# Substitutions in a nanobody designed against YmgB/AriR

The target is the biofilm development protein YmgB/AriR from the Rhizobium/Agrobacterium group.

Target sequence: MIRSVLSRQDIYLDSNDLGICQQALDAILVEMDIANNSEEAERAAAIIVQLYQQGIHDERQLFMLASADCGRIRRGTN

Starting nanobody, numbered sequentially along the chain: EVQLVESGGGLVQPGGSLRLSCAASGFIISLYITSWVRQAPGKGLEWIGRILLLGKTDYNPSLESLVTISRDNSKNTLYLQMNSLRAEDTATYYCARDRDLFSPTPSLGNMDVWGQGTTVTVSS

Backbone model:
Amino acid sequence: MIRSVLSRQDIYLDSNDLGICQQALDAILVEMDIANNSEEAERAAAIIVQLYQQGIHDERQLFMLASADCGRIRRGTN
Amino acid sequence: EVQLVESGGGLVQPGGSLRLSCAASGFIISLYITSWVRQAPGKGLEWIGRILLLGKTDYNPSLESLVTISRDNSKNTLYLQMNSLRAEDTATYYCARDRDLFSPTPSLGNMDVWGQGTTVTVSS
């Protein structure tokens, strides 16, 4: 999912940067009960990539900020 | 500087209940996965359960009916509620901080900060 977001948006991240984003995504998917390959998972991946490009490169900070955004969206749709 | 301190252990009757506390200092407890682990006399370490960053709990299936893990972020403290205690629940109880942001299966080898432990004795 991180790789598919990068491809669609024509964004390059090296393997270290990709790994940081992927670790944050994996944590979010489990903690928020989001299924792999779901629309919610794609949105979470996009949020993480956006935060990373804004300069947030710490995986815990990515998790905290992205989960807050995902929680707001998920609460609003449920 | 980074420290976990367990408390609340003691002597309890079979069938009784007890709540253990784990106070964190030097870090914000809600930014880490934290586990409860126990060691009965003469036995190995047994993982009890964990609380994830957003508060989701995950338990050892053999213990999940007996325990509840909770966290109070304003007090930087983790709790273990134990009910219907039996003699076999006599152990030293530890809290431990996981170094990893996430792991699908908990591993005791990933714990980077351990408390000193608090001892629970269930008398028959």

All structures and effects on binding described here come from computational prediction, not from laboratory measurement.

## Round 1: R99S

The R99S variant's predicted engagement with the target remains steady. R99, in the binder's CDR3 loop, makes a backbone hydrogen bond to target R60, and serine preserves it. The long, positively charged side chain therefore seems dispensable, although removing it brings no advantage here. The starting design remains the best design so far.

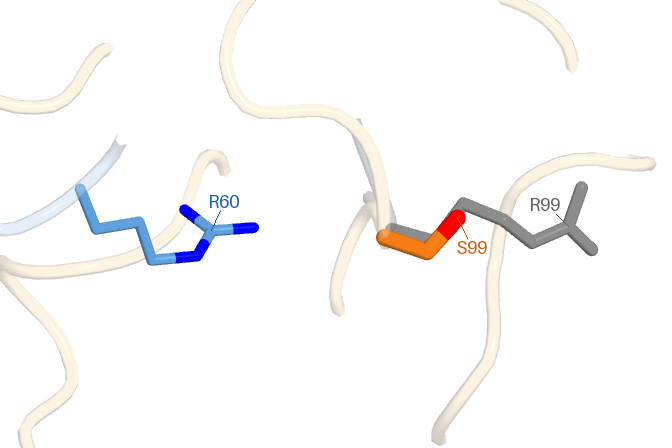
Close-up of R99S with target R60, showing the old side chain in gray, the new one in orange and the target in blue. Only one of the repeated predictions is pictured each time, with dashes for its possible hydrogen bonds; the text counts only contacts that most of the models share.

## Round 2: R99Y

With R99Y, the binder is predicted to be looser than the best design so far. The variant cannot be placed reliably on the target, so the fate of the hydrogen bond to target R60 is unknown. Since both flexible arginine and small serine are tolerated, a rigid aromatic ring may be hard to accommodate here. The substitution is dropped.

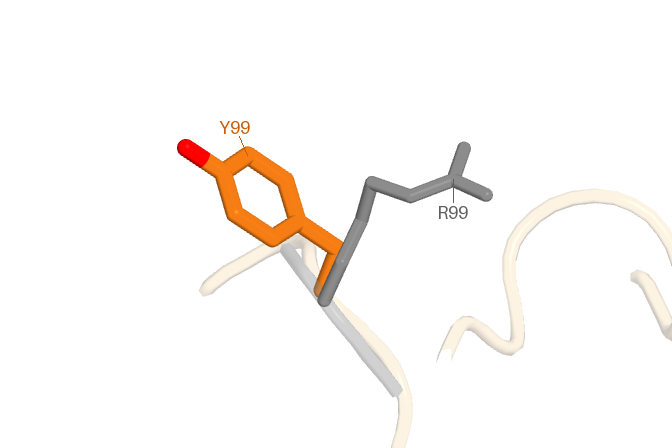
Close-up of R99Y, with no target residue near enough to be drawn.

## Round 3: L52Q

L52Q is introduced into CDR2, and the computed outcome is a decline in binding. Binder L52 rests against target E31, whereas the glutamine variant has no dependable bound structure. Glutamate has a nonpolar stretch beneath its charged tip, and leucine may cover that stretch better than a polar amide does. L52 is retained.

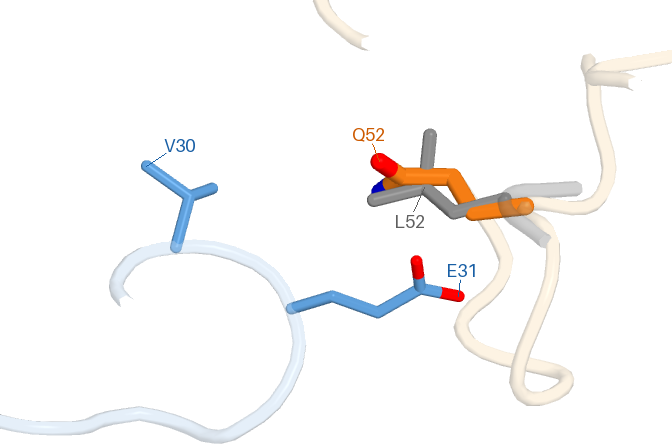
Close-up of L52Q with target V30 and E31.

## Round 4: L54F and F102M

Carrying L54F and F102M, the binder underperforms the best design so far in predicted binding. In CDR2, L54 makes a backbone hydrogen bond to target E31 and lies against target E31, M32 and F63. In CDR3, F102 covers target A27 and V30.

One substitution adds a bulky ring, while the other trades a ring for a flexible chain. Either could disturb the fit against the target's helices, but the variant's placement is uncertain and their effects cannot be separated. Neither is kept.

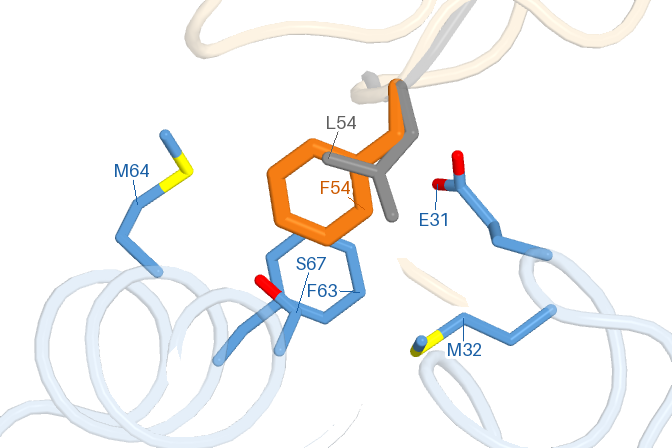
Close-up of L54F, with the variant laid onto the earlier design's pose beside target E31, M32, F63, M64 and S67.

## Round 5: D100G

After D100G, the binder is expected to gain affinity over the best design so far. In CDR3, D100 only grazes target R60, and glycine makes similarly faint contact with target E59 and R60. The clearer difference lies next door, where binder L101 extends its packing to target A24.

Glycine permits backbone angles that other residues disfavor, which may let the loop seat L101 more fully. It also removes a negative charge near target E59, a possible source of repulsion. D100G is carried forward.

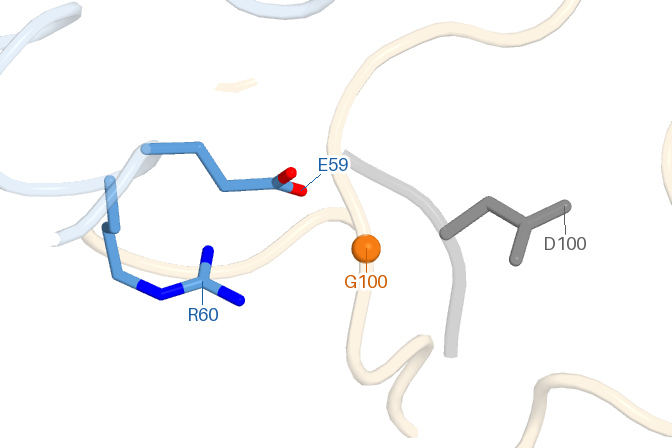
Close-up of D100G with target E59 and R60.

## Round 6: L53Y and L101R

With L53Y and L101R, modelled engagement with the target fades sharply. Binder L53 contacts target F63 and makes a backbone hydrogen bond to target E31, while binder L101 sits among target A24, A27, E59, R60 and F63. No trustworthy arrangement emerges for the variant.

Arginine would bring a positive charge into a partly nonpolar site beside target R60, and tyrosine could crowd target F63. Either or both may account for the loss, and the pair is discarded.

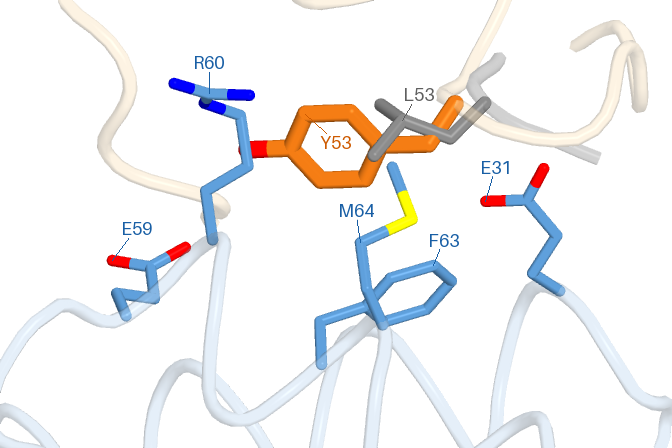
Close-up of L53Y with target E31, E59, R60, F63 and M64.

## Round 7: R99S

With R99S, now made alongside G100, the binder is predicted to be tighter than the best design so far. Arginine and serine again make the same backbone hydrogen bond to target R60, so the contacts do not explain the gain.

The substitution is neutral beside binder D100 in round 1, which suggests that its value depends on the neighboring residue, perhaps through the shape or charge of the loop. R99S is carried forward with D100G.

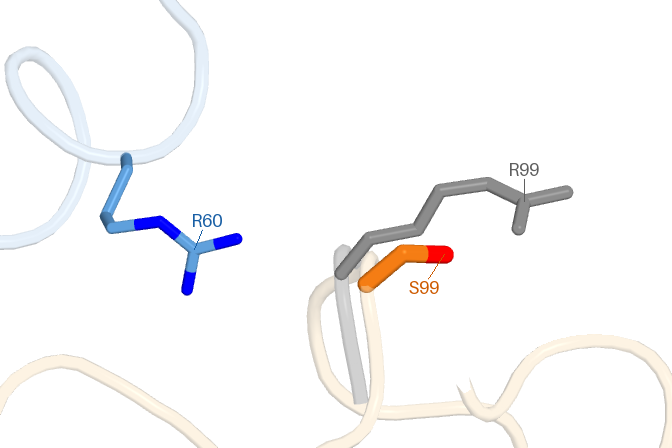
Close-up of R99S with target R60.

## Round 8: L52K

The binder receives L52K, and the predicted outcome is a steep decline in binding. Leucine's contact with target E31 gives way to a complex too uncertain to interpret. Lysine might look like a natural partner for glutamate, but a salt bridge needs suitable geometry and must offset the cost of stripping water from both charges. Nonpolar packing appears to serve better here, and L52 stays.

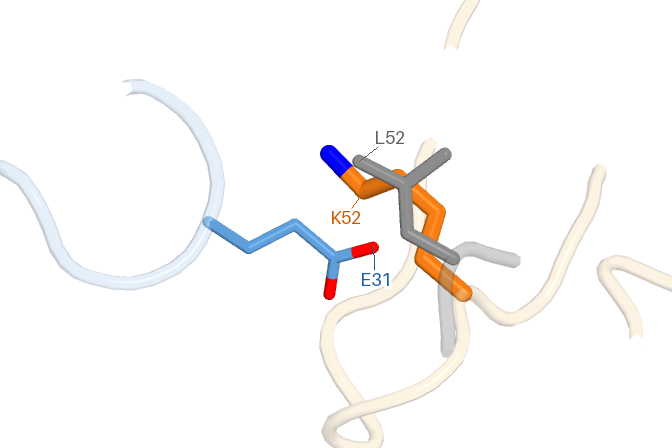
Close-up of L52K with target E31.

## Round 9: L52D

The L52D binder falls far short of the best design so far in computed binding. It also lacks a well-defined position on the target. Aspartate would replace the leucine lying against target E31 with a shorter side chain that repels it. Repulsion alone cannot explain the pattern, however, because neutral glutamine and positive lysine also lose ground. The likelier common cause is the loss of leucine's hydrophobic surface, and L52D is dropped.

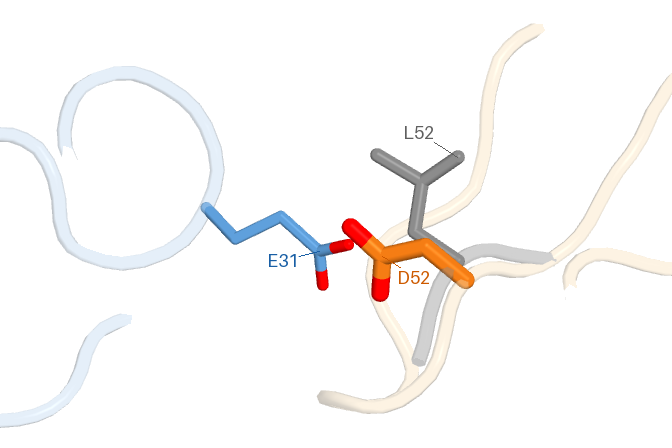
Close-up of L52D, with the variant superimposed on the earlier design's pose beside target E31.

## Round 10: G55N and G100E

After G55N and G100E, the binder is expected to show a large loss in affinity. Binder position 55 only brushes target E31, as either glycine or asparagine. At position 100, glutamate keeps a marginal contact with target R60 but not with E59. Elsewhere, binder L54 gains packing against target M32, while binder K56 and L101 lose theirs against target E31 and A24, respectively.

The lost A24 contact fits the idea that an acidic side chain at position 100 hinders the seating of L101. Both substitutions remove a glycine, however, so either could strain its loop. Neither is kept.

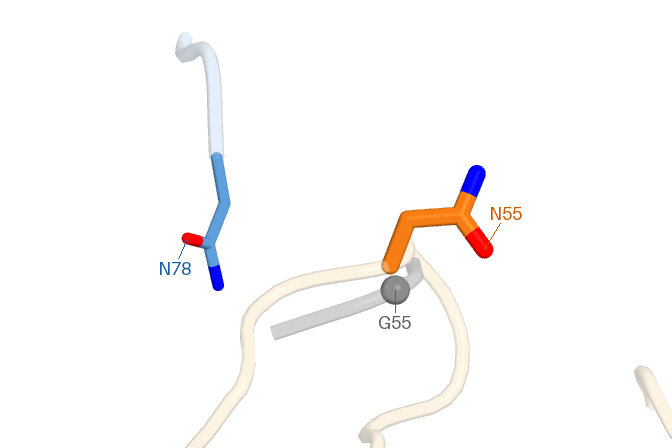
Close-up of G55N with target N78.

## Round 11: G55L and L101Y

Predicted engagement weakens greatly for the variant with G55L and L101Y. Beforehand, binder G55 makes only glancing contact with target E31, and binder L101 nestles among target A24, A27, E59 and F63. Afterward, the binding arrangement is unresolved. Tyrosine may be too large for the space that leucine fills, and leucine at position 55 may distort CDR2. The two effects are not separable, and both substitutions are set aside.

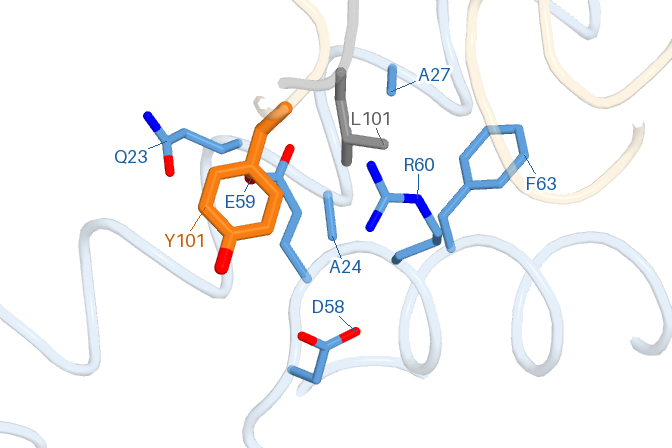
Close-up of L101Y with target Q23, A24, A27, D58, E59, R60 and F63.

## Round 12: L54Y

With L54Y, the binder is predicted to be much looser than the best design so far. In that design, L54 lies against target E31 and F63. Tyrosine preserves the backbone hydrogen bond and the packing with E31, but contacts target M32 in place of F63.

The hydrogen bond is evidently not enough by itself. Leucine's compact, branched shape probably fits against F63 in a way that the longer, flat ring cannot. L54 is retained.

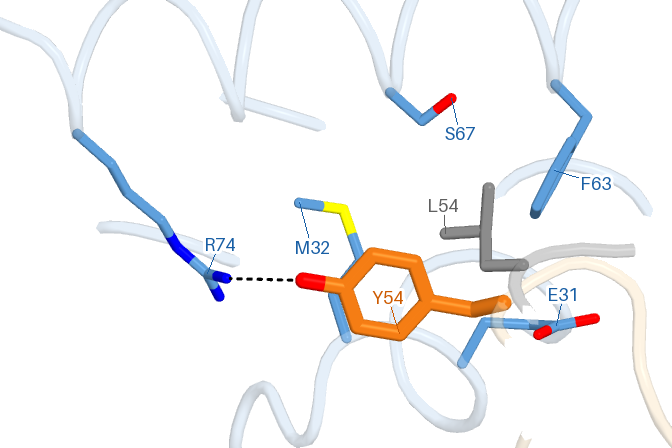
Close-up of L54Y with target E31, M32, F63, S67 and R74.

## Round 13: L52N and L101G

L52N and L101G are made together, and computed binding declines severely. The original leucines contact target E31 and the target patch of A24, A27, E59 and F63, respectively. The variant's contacts cannot be assigned with confidence.

Asparagine is another polar replacement at position 52, and glycine removes the side chain at 101 altogether. Both plausibly cost hydrophobic packing, in unknown proportions, and both are dropped.

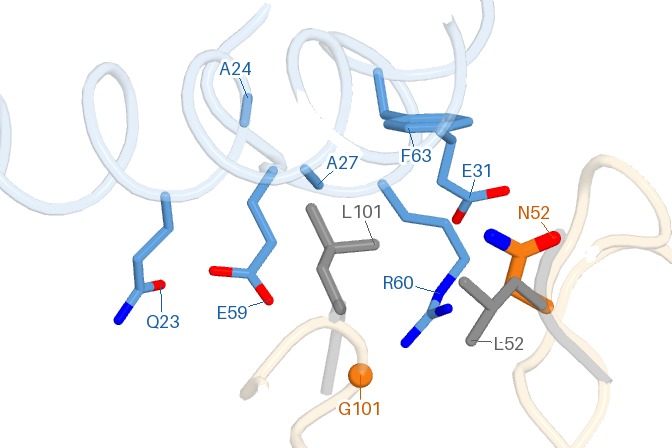
Close-up of L101G and L52N, with the variant laid onto the earlier design's pose beside target Q23, A24, A27, E31, E59, R60 and F63.

## Round 14: I28P and F102Y

Carrying I28P and F102Y, the binder outperforms the best design so far in predicted binding. Position 28, in CDR1, has no persistent contact with the target as either isoleucine or proline. At position 102, tyrosine covers target A27 and V30 just as phenylalanine does.

Proline could stiffen CDR1, while tyrosine keeps the aromatic face and adds a hydroxyl that can interact with water. The unchanged contacts do not reveal which matters, and this round alone credits neither. Both are carried forward.

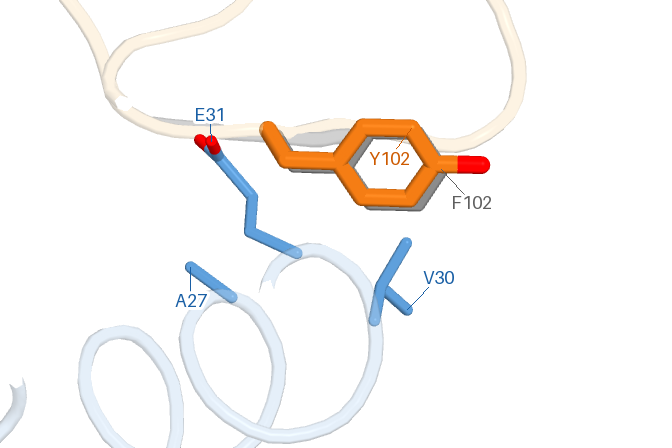
Close-up of F102Y with target A27, V30 and E31.

## Round 15: L31K and L54K

After L31K and L54K, the binder is expected to have far lower affinity than the best design so far. In CDR1, K31 preserves leucine's backbone hydrogen bond to target R60 and its packing against target M64. Binder K54 keeps the contacts with target E31 and F63, loses M32 and adds a hydrogen bond to target S67. Binder L53 also reaches target M64.

The added contacts do not translate into a better design. One possible reason is the cost of placing charged side chains against a surface rich in methionine and phenylalanine, though neither lysine is tested alone. Both leucines stay.

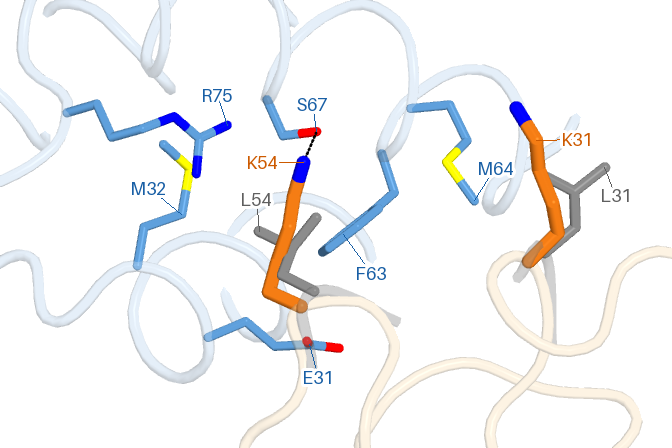
Close-up of L54K and L31K with target E31, M32, F63, M64, S67 and R75.

## Round 16: P28I

The P28I variant's modelled engagement with the target holds level. Neither residue makes lasting contact with the target. Because this reversal leaves binder Y102 in place without an evident penalty, it points to F102Y as the main source of the gain in round 14. The best design so far is unchanged and keeps P28.

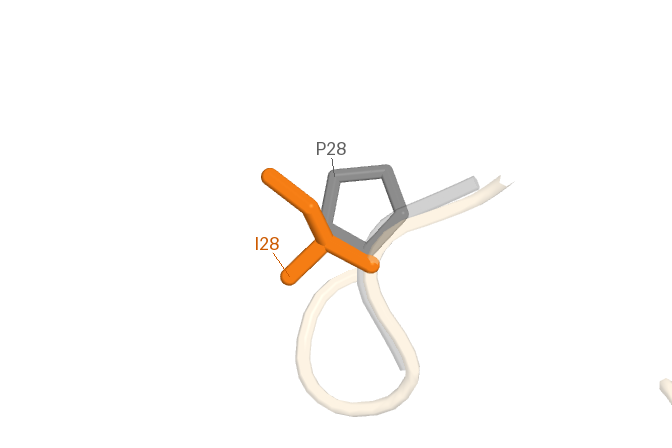
Close-up of P28I, with no target residue close enough to appear.

## Round 17: G100D

With G100D, the binder is predicted to be far looser than the best design so far. Glycine lightly contacts target E59 and R60, whereas aspartate only skims R60. Binder K56 also loses its packing against target E31, suggesting an effect that reaches CDR2.

The result agrees with rounds 5 and 10. Position 100 seems to matter through loop conformation or charge, despite having little direct contact. G100 is retained.

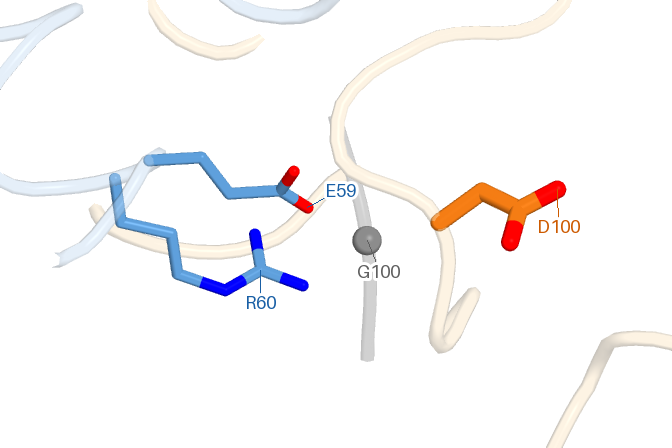
Close-up of G100D with target E59 and R60.

## Round 18: Y102I

Y102I is introduced, and the predicted outcome is a large decline in binding. Tyrosine spans target A27 and V30, but isoleucine reaches only A27, and binder L101 loses contact with target A24. Hydrophobicity alone thus appears insufficient at position 102. An aromatic ring probably supplies the breadth to cover this turn of the target helix and may help position L101. The substitution is dropped.

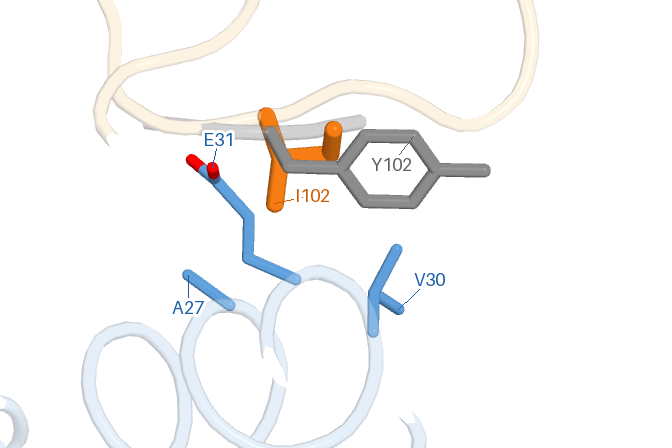
Close-up of Y102I with target A27, V30 and E31.

## The design with I28P, R99S, D100G and F102Y

The best design overall comes from round 14 and carries I28P, R99S, D100G and F102Y. Its predicted binding is far better than that of the starting design, and its interface is modelled with moderate confidence.

Final sequence: EVQLVESGGGLVQPGGSLRLSCAASGFPISLYITSWVRQAPGKGLEWIGRILLLGKTDYNPSLESLVTISRDNSKNTLYLQMNSLRAEDTATYYCARDSGLYSPTPSLGNMDVWGQGTTVTVSS

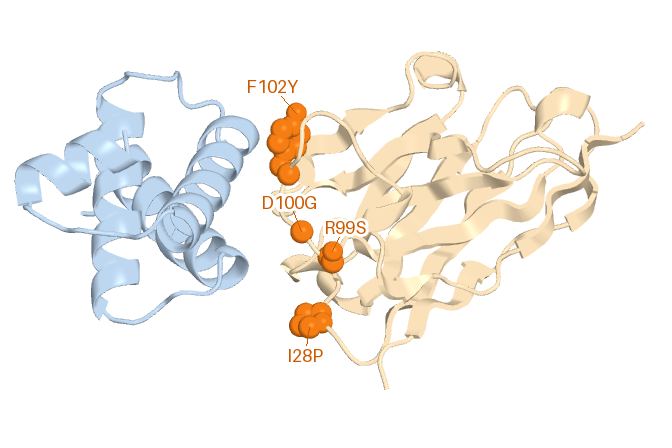
The whole final complex, with the target in pale blue, the binder in pale orange and the side chains that differ from the start as orange spheres.

## What this target wants from a binder

The predictions favor compact hydrophobic side chains against the target's helices, supported by backbone hydrogen bonds. In CDR2, L52 lies against target E31, while L53 and L54 make backbone hydrogen bonds to E31 and contact target F63, with L54 also reaching M32. Binder K56 adds a salt bridge to target D33 and a hydrogen bond to the backbone of target V30. In CDR1, L31 engages target R60 and M64, and Y32 rests against R60. Y32 and K56 are never varied, so their importance is inferred from contacts alone.

In CDR3, the predictions favor leucine at 101 against target A24, A27, E59 and F63, and an aromatic ring at 102, preferably tyrosine, across target A27 and V30. Glycine is preferred at 100, and serine at 99 helps once that glycine is present. Binder position 28 accepts isoleucine or proline.

Single substitutions argue against polar or charged residues at binder position 52, tyrosine at 54 or 99, aspartate at 100 and isoleucine at 102. Paired substitutions add less certain warnings against lysine at 31 or 54, tyrosine at 53, and replacing G55 or L101. Overall, the predictions favor keeping the interface leucines and an aromatic ring at 102, with small, uncharged residues leading into the CDR3 contacts.